The target is a DUF3224 domain-containing protein.

Target sequence: MSTRHAASTFDVSDFSPRDGSPSVATGVTPGDIEMVKNFSGDIEGRSVTRFVGGLTEDQSAGAYAAWESFEGSIDGVAGSFAFLHMQVLSDSTVEAMALHIVPSSGTGGLAGLAGAGGIRVDEDGTHRLWPDYLLPD

Starting binder sequence: SLEEKIERAEELLEILKNTKSYPFLKELYDKAKSYYENGDYNEARYMAMVIRIRVMQIPKKAYEKQ

Predicted structure:
């Protein structure tokens, strides 16, 4: 097996804020949101996102984490899988970023899918997402 | 304040109107205003937060253009 790179872009819609504050208060109160992402490129399909994010009161810093439940195809191989991603943010930069396929989450042709990848927003505003993945032959 | 976060979001939306993020930002902004006017303050805050996160994700060069 060898690592393969899938390049995609996505749009987001169907925002549904979720109720509830954590029982432990910190300097940053998180917000929970469900949303839908529609993927194009080497990844085609859609995901339902569980998003938790929080920013400082002056909105100068914060973070988010997201769980994605995806259905569609990667490089023409059909199935479903889950992945998660996060970013730590400050005024002028994305300080940290991670994206990981949830092990053993693949179904159909994507059974055994594994890997990691990245997510970013381009200068022109395009939102990109790419796994560097392994798929059993 | 929440009112100030929504006003800031409006300003950022205008700066980024020529980016491919604009439809996304506009939708969130409209939702933030609607929630705020209906007294749904947590929901409005969440929309403003997502707007701000996207703005932090966009490279600064986008702001220097036009």
């Amino acid at each position: 097996m060898s690592t393969r790179h899938a390049a995609s872009t996505f749009d987001v819609s169907d925002f549904s804020p979720r109720d509830g504050s954590p029982s432990v208060a910190t300097g940053v109160t998180p917000g929970d949101i469900e949303m839908v992402k529609n993927f194009s490129g080497d990844i085609e399909g859609r995901s339902v996102t569980r998003f938790v994010g929080g920013l400082t009161e002056d909105q100068s810093a914060g973070a988010y984490a997201a769980w994605e439940s995806f259905e569609g195809s990667i490089d023409g191989v059909a199935g479903s899988f889950a992945f998660l991603h996060m970013q730590v943010l400050s005024d002028s930069t994305v300080e940290a970023m991670a994206l990981h396929i949830v092990p053993s989450s693949g179904t159909g042709g994507l059974a055994g899918l594994a890997g990691a990848g990245g997510i970013r927003v381009d200068e022109d505003g395009t939102h990109r997402l790419w796994p560097d993945y392994l798929l059993p032959d | 304040s929440l009112e100030e976060k929504i006003e800031r979001a409006e300003e950022l939306l205008e700066i980024l109107k020529n980016t491919k993020s604009y439809p996304f930002l506009k939708e969130l902004y409209d939702k933030a205003k609607s929630y705020y006017e209906n007294g749904d303050y947590n929901e409005a805050r969440y929309m403003a937060m997502v707007i701000r996160i996207r703005v932090m994700q966009i490279p600064k060069k986008a702001y220097e253009k036009q």

All structures and binding outcomes described here were predicted by computation, not measured.

## Step 1: Y35R

Tyr35, in the binder's second helix, rested against target Pro17. With Y35R swapped in, the binder was predicted to be weaker than the starting design. The arginine found no steady partner, suggesting that a flexible, charged chain was a poor replacement for a ring lying on proline. The substitution was dropped.

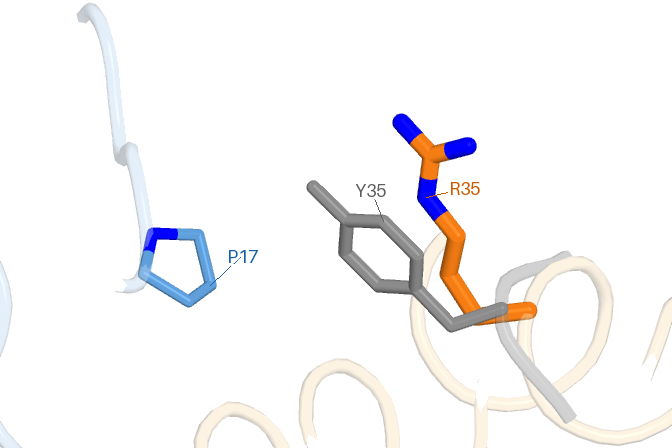
Y35R beside target Pro17, with the old side chain in gray, the new one in orange and the target in blue. Each close-up shows one of several predicted models, with close polar atoms joined by dashes; the text goes by what most predictions agree on, which may be fewer bonds.

## Step 2: Y46A/M47F

In the binder's third helix, Tyr46 touched target Pro17, Gly31 and Ile33, while Met47 touched target Phe15 and Pro17. Y46A/M47F made for a worse predicted binder and was discarded. Ala46 reached only Ile33, whereas Phe47 kept the methionine's partners and added target Ser16 and Ile33. Lost packing at position 46 may have outweighed that gain, but the two effects were not separated.

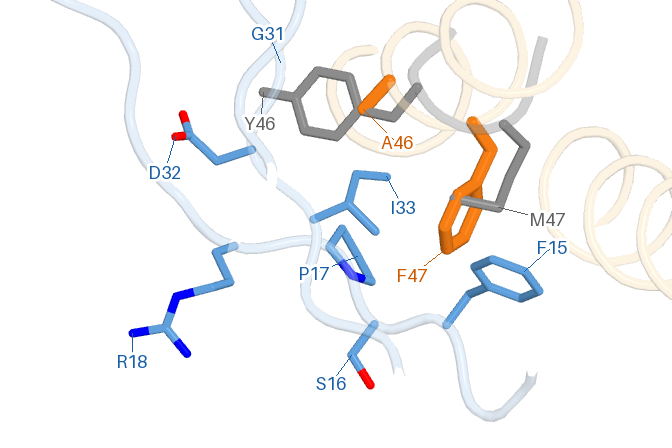
Y46A/M47F with target Phe15, Ser16, Pro17, Gly31 and Ile33.

## Step 3: M47Q

Binder Met47, lying on target Phe15 and Pro17, was next changed alone. Under M47Q, modelled binding was worse, so methionine stayed. Glutamine still met Phe15 but lost Pro17. Although similar in length, it ends in a polar amide that probably suited this nonpolar patch less well.

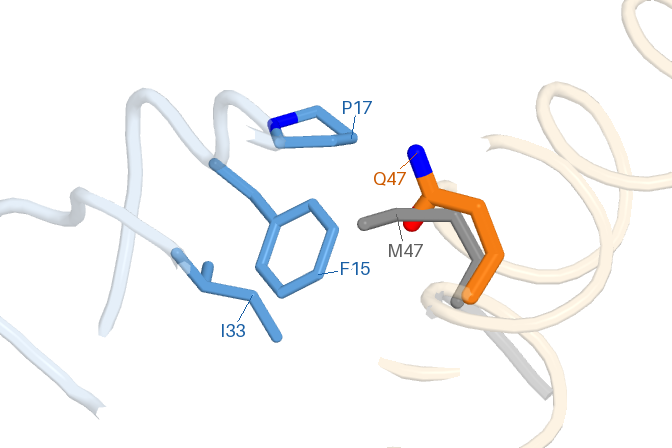
M47Q near target Phe15, Pro17 and Ile33.

## Step 4: Y35H/I53F

This pair replaced binder Tyr35, on target Pro17, and binder Ile53, nestled among target Phe51, Leu55, Tyr64 and Leu89. Swapping in Y35H/I53F weakened predicted binding, and neither substitution was kept. His35 had no lasting contact. Phe53 gained target Gly53, Gly54 and Ala63 but lost Tyr64. The loss at Pro17 echoed step 1, although either substitution could have been responsible.

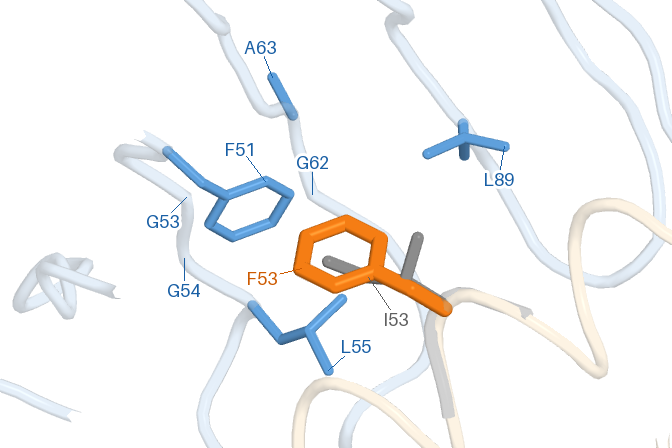
I53F among target Phe51, Gly53, Gly54, Leu55, Ala63 and Leu89.

## Step 5: Q57L

Gln57, at the end of the binder's third helix, hydrogen-bonded to target Gln87 and leaned on target Val121. Q57L made for a poorer binder in the model and was set aside. Leucine touched target Gln87 and Leu89, but its side chain cannot form hydrogen bonds, and the new packing apparently did not compensate.

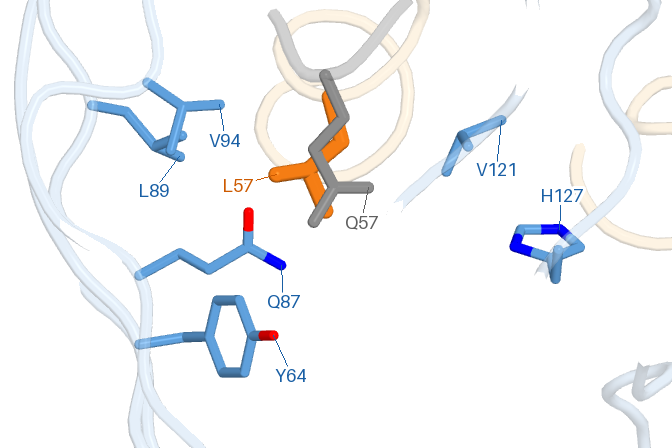
Q57L with target Gln87, Leu89 and Val121.

## Step 6: R52P

Binder Arg52, in the third helix, lay against target Leu55 and Gln59, hydrogen-bonded to the Gln59 backbone and formed a salt bridge with target Asp91. Under R52P, computed binding declined, and arginine was retained. Proline preserved the packing but neither polar interaction. Lacking a backbone amide hydrogen, it may also have strained the helix.

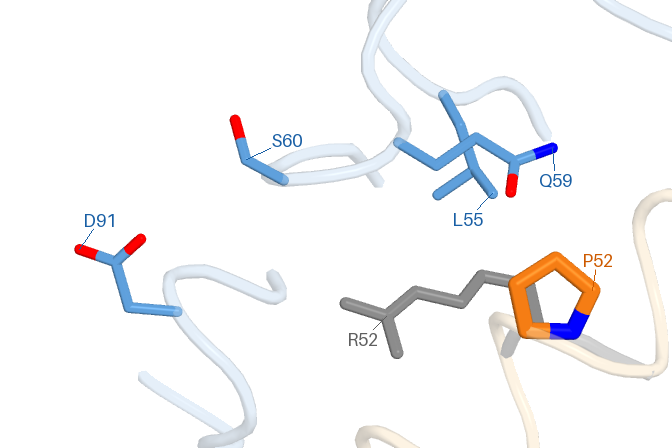
R52P beside target Leu55, Gln59 and Asp91.

## Step 7: Y46I

Binder Tyr46 covered target Pro17, Gly31 and Ile33. With Y46I in place, the binder was expected to bind much like the best design so far, and the change was not adopted at this step. Isoleucine reached the same partners, as alanine had not, implying that nonpolar bulk served here without an aromatic ring.

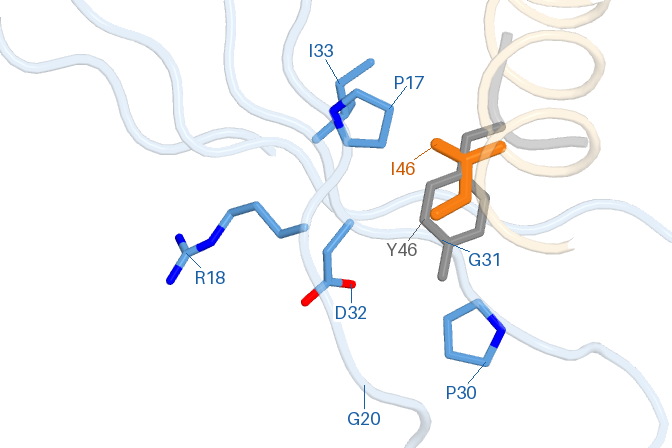
Y46I against target Pro17, Gly31 and Ile33.

## Step 8: R52S

This step returned to binder Arg52 and its links to target Leu55, Gln59 and Asp91. R52S made for a weaker predicted binder and was rejected. Serine touched and hydrogen-bonded to Gln59 but fell short of the other two. Since both serine and proline fared worse, arginine's reach and charge probably mattered, beyond any damage to the helix.

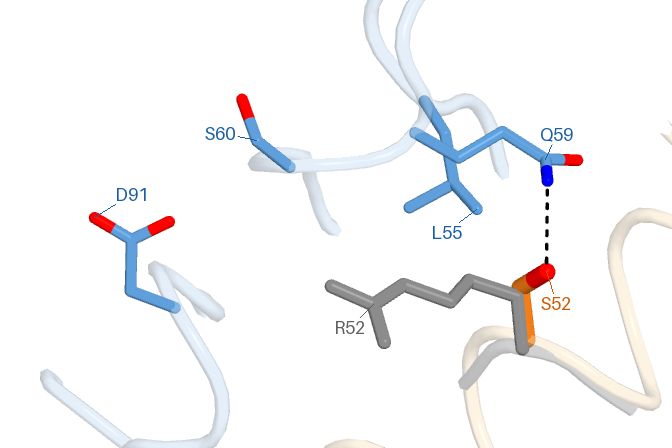
R52S near target Leu55, Gln59 and Asp91.

## Step 9: E43F

Glu43, early in the binder's third helix, touched only target Pro17. Under E43F, predicted binding improved, and this variant became the best design so far. The ring extended along target Pro17, Arg18 and Asp19. It likely helped by covering more of this loop, and perhaps by removing a negative charge from the vicinity of Asp19.

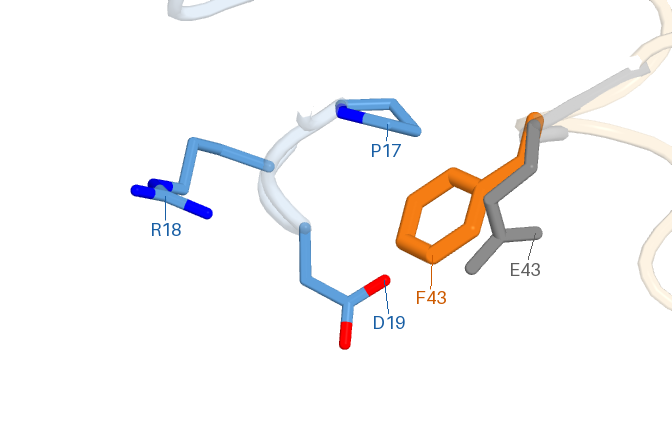
E43F alongside target Pro17, Arg18 and Asp19.

## Step 10: F43R/K60N

The binder's new Phe43 lay along target Pro17, Arg18 and Asp19, and Lys60, in the binder's tail, touched target Ser92. Swapping in F43R/K60N left the binder weaker in the prediction, so both were reverted. Arg43 touched Pro17, hydrogen-bonded to its backbone and formed a salt bridge with Asp19, but lost Arg18. Asn60 still met Ser92. Exposed polar bonds may have been worth less than the ring's packing, though a cost from K60N could not be excluded.

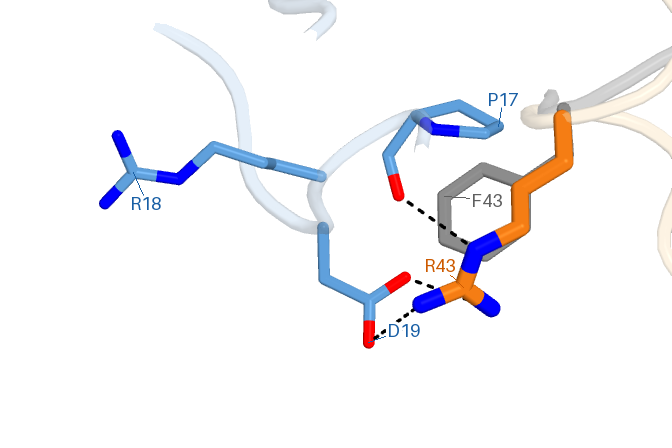
F43R with target Pro17, Arg18 and Asp19.

## Step 11: R54P

Arg54, in the binder's third helix, contacted target Val121 and His127 and hydrogen-bonded to the histidine. R54P made for a worse computed binder and was dropped. Proline only grazed His127, so it probably left this part of the interface unfilled, and it may have distorted the helix too.

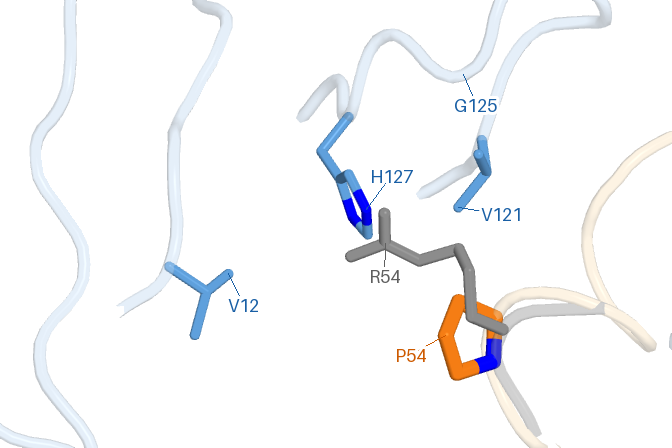
R54P near target Val12, Val121 and His127.

## Step 12: E27W/R54Q

Binder Glu27, in the second helix, touched target Phe15, while binder Arg54 engaged target Val121 and His127. Under E27W/R54Q, binding was predicted to suffer, and the pair was discarded. Trp27 lay against target Asp14 and Phe15, but Gln54 scarcely reached His127. As with proline, poor contact from position 54 was a plausible cause, although the tryptophan's share was unknown.

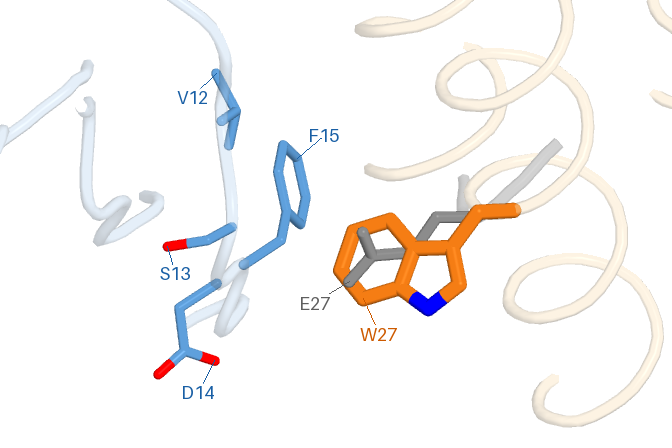
E27W beside target Asp14 and Phe15.

## Step 13: M56K

In the best design so far, third-helix Met56 sat among target Leu55, Ala61, Leu89, Ser90 and Asp91. With M56K swapped in, the modelled binder ended up weaker, and methionine stayed. Lysine hydrogen-bonded to the backbones of target Gln59, Ser60 and Asp91 but gave up Leu55, Ala61 and Ser90, while binder Arg52 lost its own bond to Gln59. The lysine seemingly sacrificed nonpolar packing and competed with a neighbor.

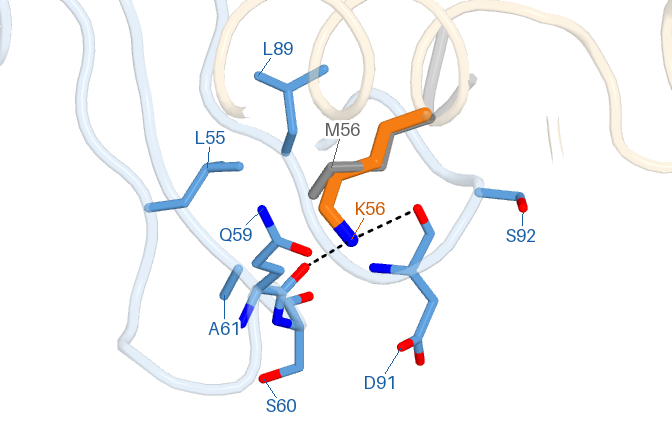
M56K among target Leu55, Gln59, Ser60, Leu89 and Asp91.

## Step 14: F24S

Phe24, in the binder's second helix, pressed against target Val12 and Phe15. F24S made for a better predicted binder and was carried forward with E43F. Serine touched only Phe15, yet binder Glu27 and Lys31 gained hydrogen bonds to that residue's backbone. Removing the bulky ring may have let the helix settle more favorably against the target.

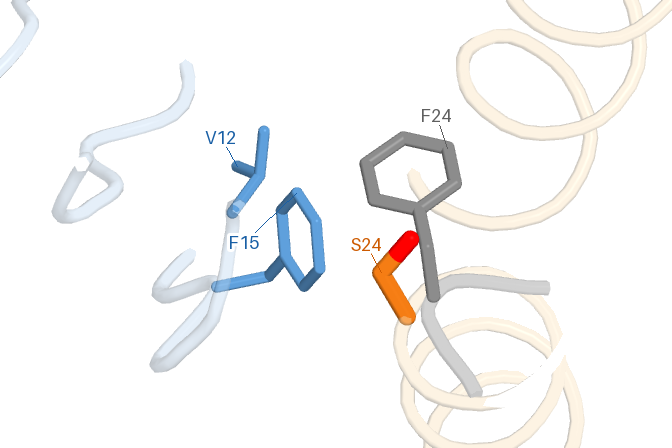
F24S with target Val12 and Phe15.

## Step 15: E27S/L28E

Binder Glu27 now hydrogen-bonded to the backbones of target Asp14 and Phe15, despite the aspartate's like charge, and both it and binder Leu28 rested on Phe15. Under E27S/L28E, predicted binding was far worse, and the pair was rejected. Ser27 made no stable contact, while Glu28 stayed on Phe15 and brought its charge near Asp14. Binder Lys20 and Ser21 also lost hydrogen bonds to the backbones of target Asp124 and Gly125. Together, removing a polar anchor and charging a nonpolar position may have shifted the helix.

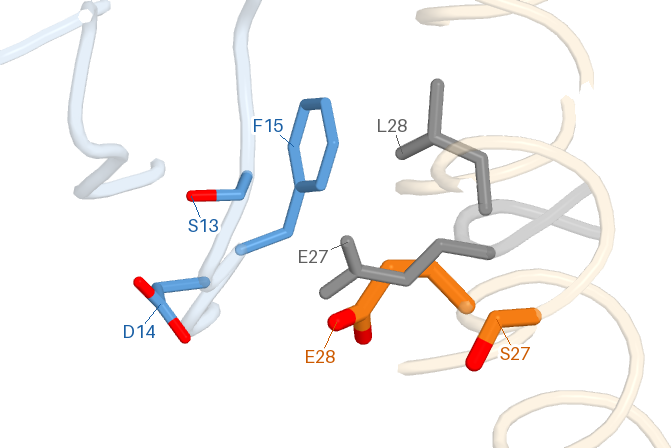
E27S/L28E facing target Ser13, Asp14 and Phe15.

## Step 16: F43Y

Binder Phe43 still spanned target Pro17, Arg18 and Asp19. Swapping in F43Y left computed binding about level with the best design so far, so phenylalanine remained. Tyrosine touched Pro17 and Asp19 and hydrogen-bonded to the latter, but lost Arg18. The shared ring appeared to supply most of the benefit.

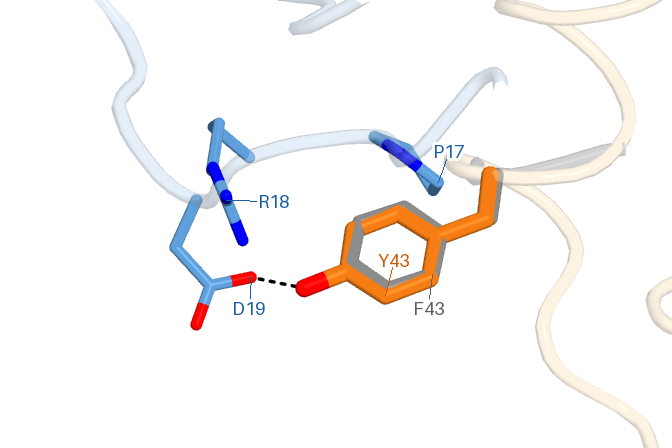
F43Y along target Pro17, Arg18 and Asp19.

## Step 17: Y46I/R54F

Binder Tyr46 covered target Pro17, Gly31 and Ile33 and by now hydrogen-bonded to the backbone of target Gly20. Binder Arg54 touched and hydrogen-bonded to target His127. Y46I/R54F made for a stronger predicted binder, and both substitutions were kept. Ile46 preserved the packing without the bond, while Phe54 turned to target Val12 and Phe15, the nonpolar pair once contacted by binder Phe24. Because Y46I alone had changed little, Phe54 was the likelier source of the gain, though that comparison came from an earlier design.

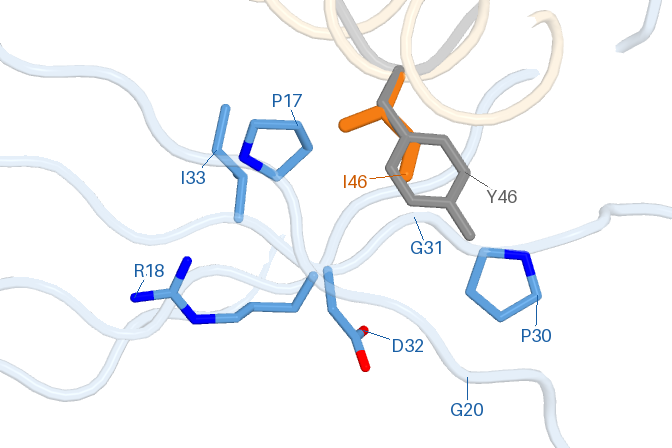
Y46I with target Pro17, Gly20, Gly31 and Ile33.

## Step 18: Q57M/A62I

Binder Gln57 touched target Gln87 and Val121, hydrogen-bonding to the former, and Ala62 in the binder's tail touched target Glu123. Under Q57M/A62I, modelled binding was essentially unaffected, and the pair was not adopted. Met57 kept both partners without the hydrogen bond, and Ile62 stayed on Glu123. Unlike leucine in step 5, methionine retained Val121, so fit may have mattered as much as the bond, although A62I complicated the comparison.

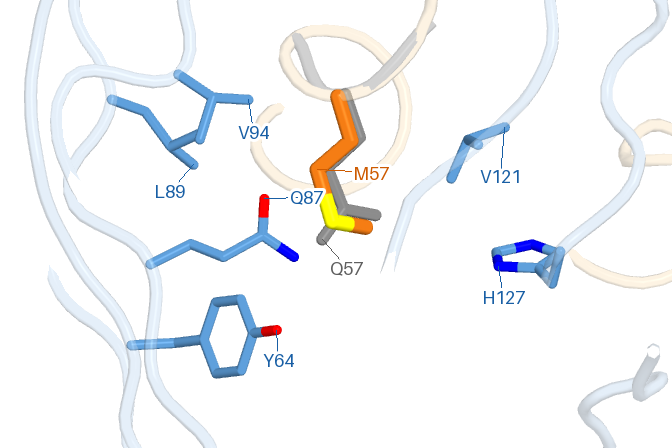
Q57M near target Gln87 and Val121.

## Step 19: M47L

Binder Met47 now lay against target Pro17 and Ile33. With M47L swapped in, the binder was predicted to perform about as before, and methionine was retained. Leucine kept only Pro17. Set beside the glutamine of step 3, this suggested that nonpolar contact with the proline was the main requirement.

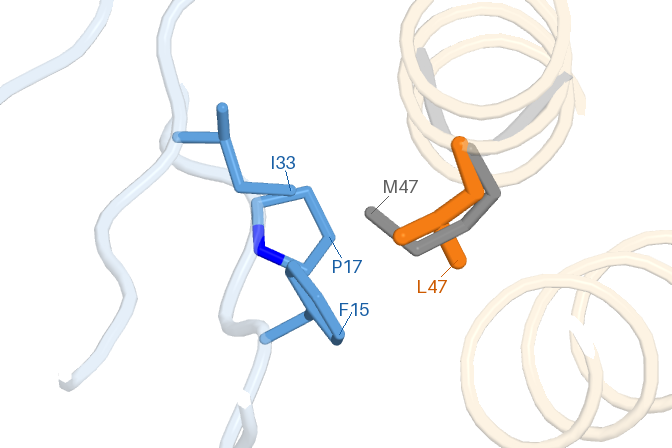
M47L beside target Phe15, Pro17 and Ile33.

## The best design and what the target favors

The best design overall came from step 17 and carried F24S/E43F/Y46I/R54F. It was predicted to bind far better than the starting design, and its interface was modelled with confidence.

Final binder sequence: SLEEKIERAEELLEILKNTKSYPSLKELYDKAKSYYENGDYNFARIMAMVIRIFVMQIPKKAYEKQ

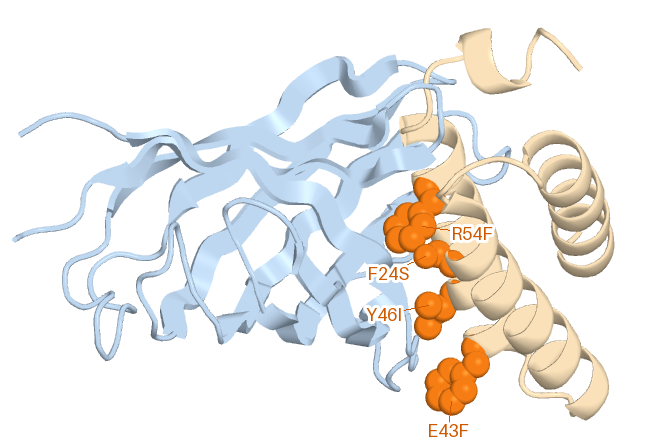
The final complex, with the target in pale blue, the binder in pale orange and side chains that differ from the start as orange spheres.

The predictions favored nonpolar coverage of target Val12, Phe15, Pro17 and Ile33. On the binder, that meant an aromatic ring at position 43, isoleucine or tyrosine at 46, methionine or leucine at 47 and probably phenylalanine at 54, with Leu28 and Tyr35 retained. Bulk was not always preferred: serine beat phenylalanine at 24, accompanied by hydrogen bonds from binder Glu27 and Lys31 to the target backbone.

Across the target's strands, around Phe51, Leu55 and Leu89, the predictions favored keeping the binder's hydrophobic Ile53 and Met56. Beside them, position 52 was best served by a long, positively charged arginine, and 57 by glutamine or perhaps methionine, both of which reached target Gln87 and Val121.

The predictions argued against proline at binder positions 52 and 54, serine at 52, leucine at 57, and polar or charged replacements for the packing residues at 35, 47 and 56, even when new hydrogen bonds formed. Above all, they disfavored removing binder Glu27 while placing a negative charge at position 28, next to target Asp14 and Phe15.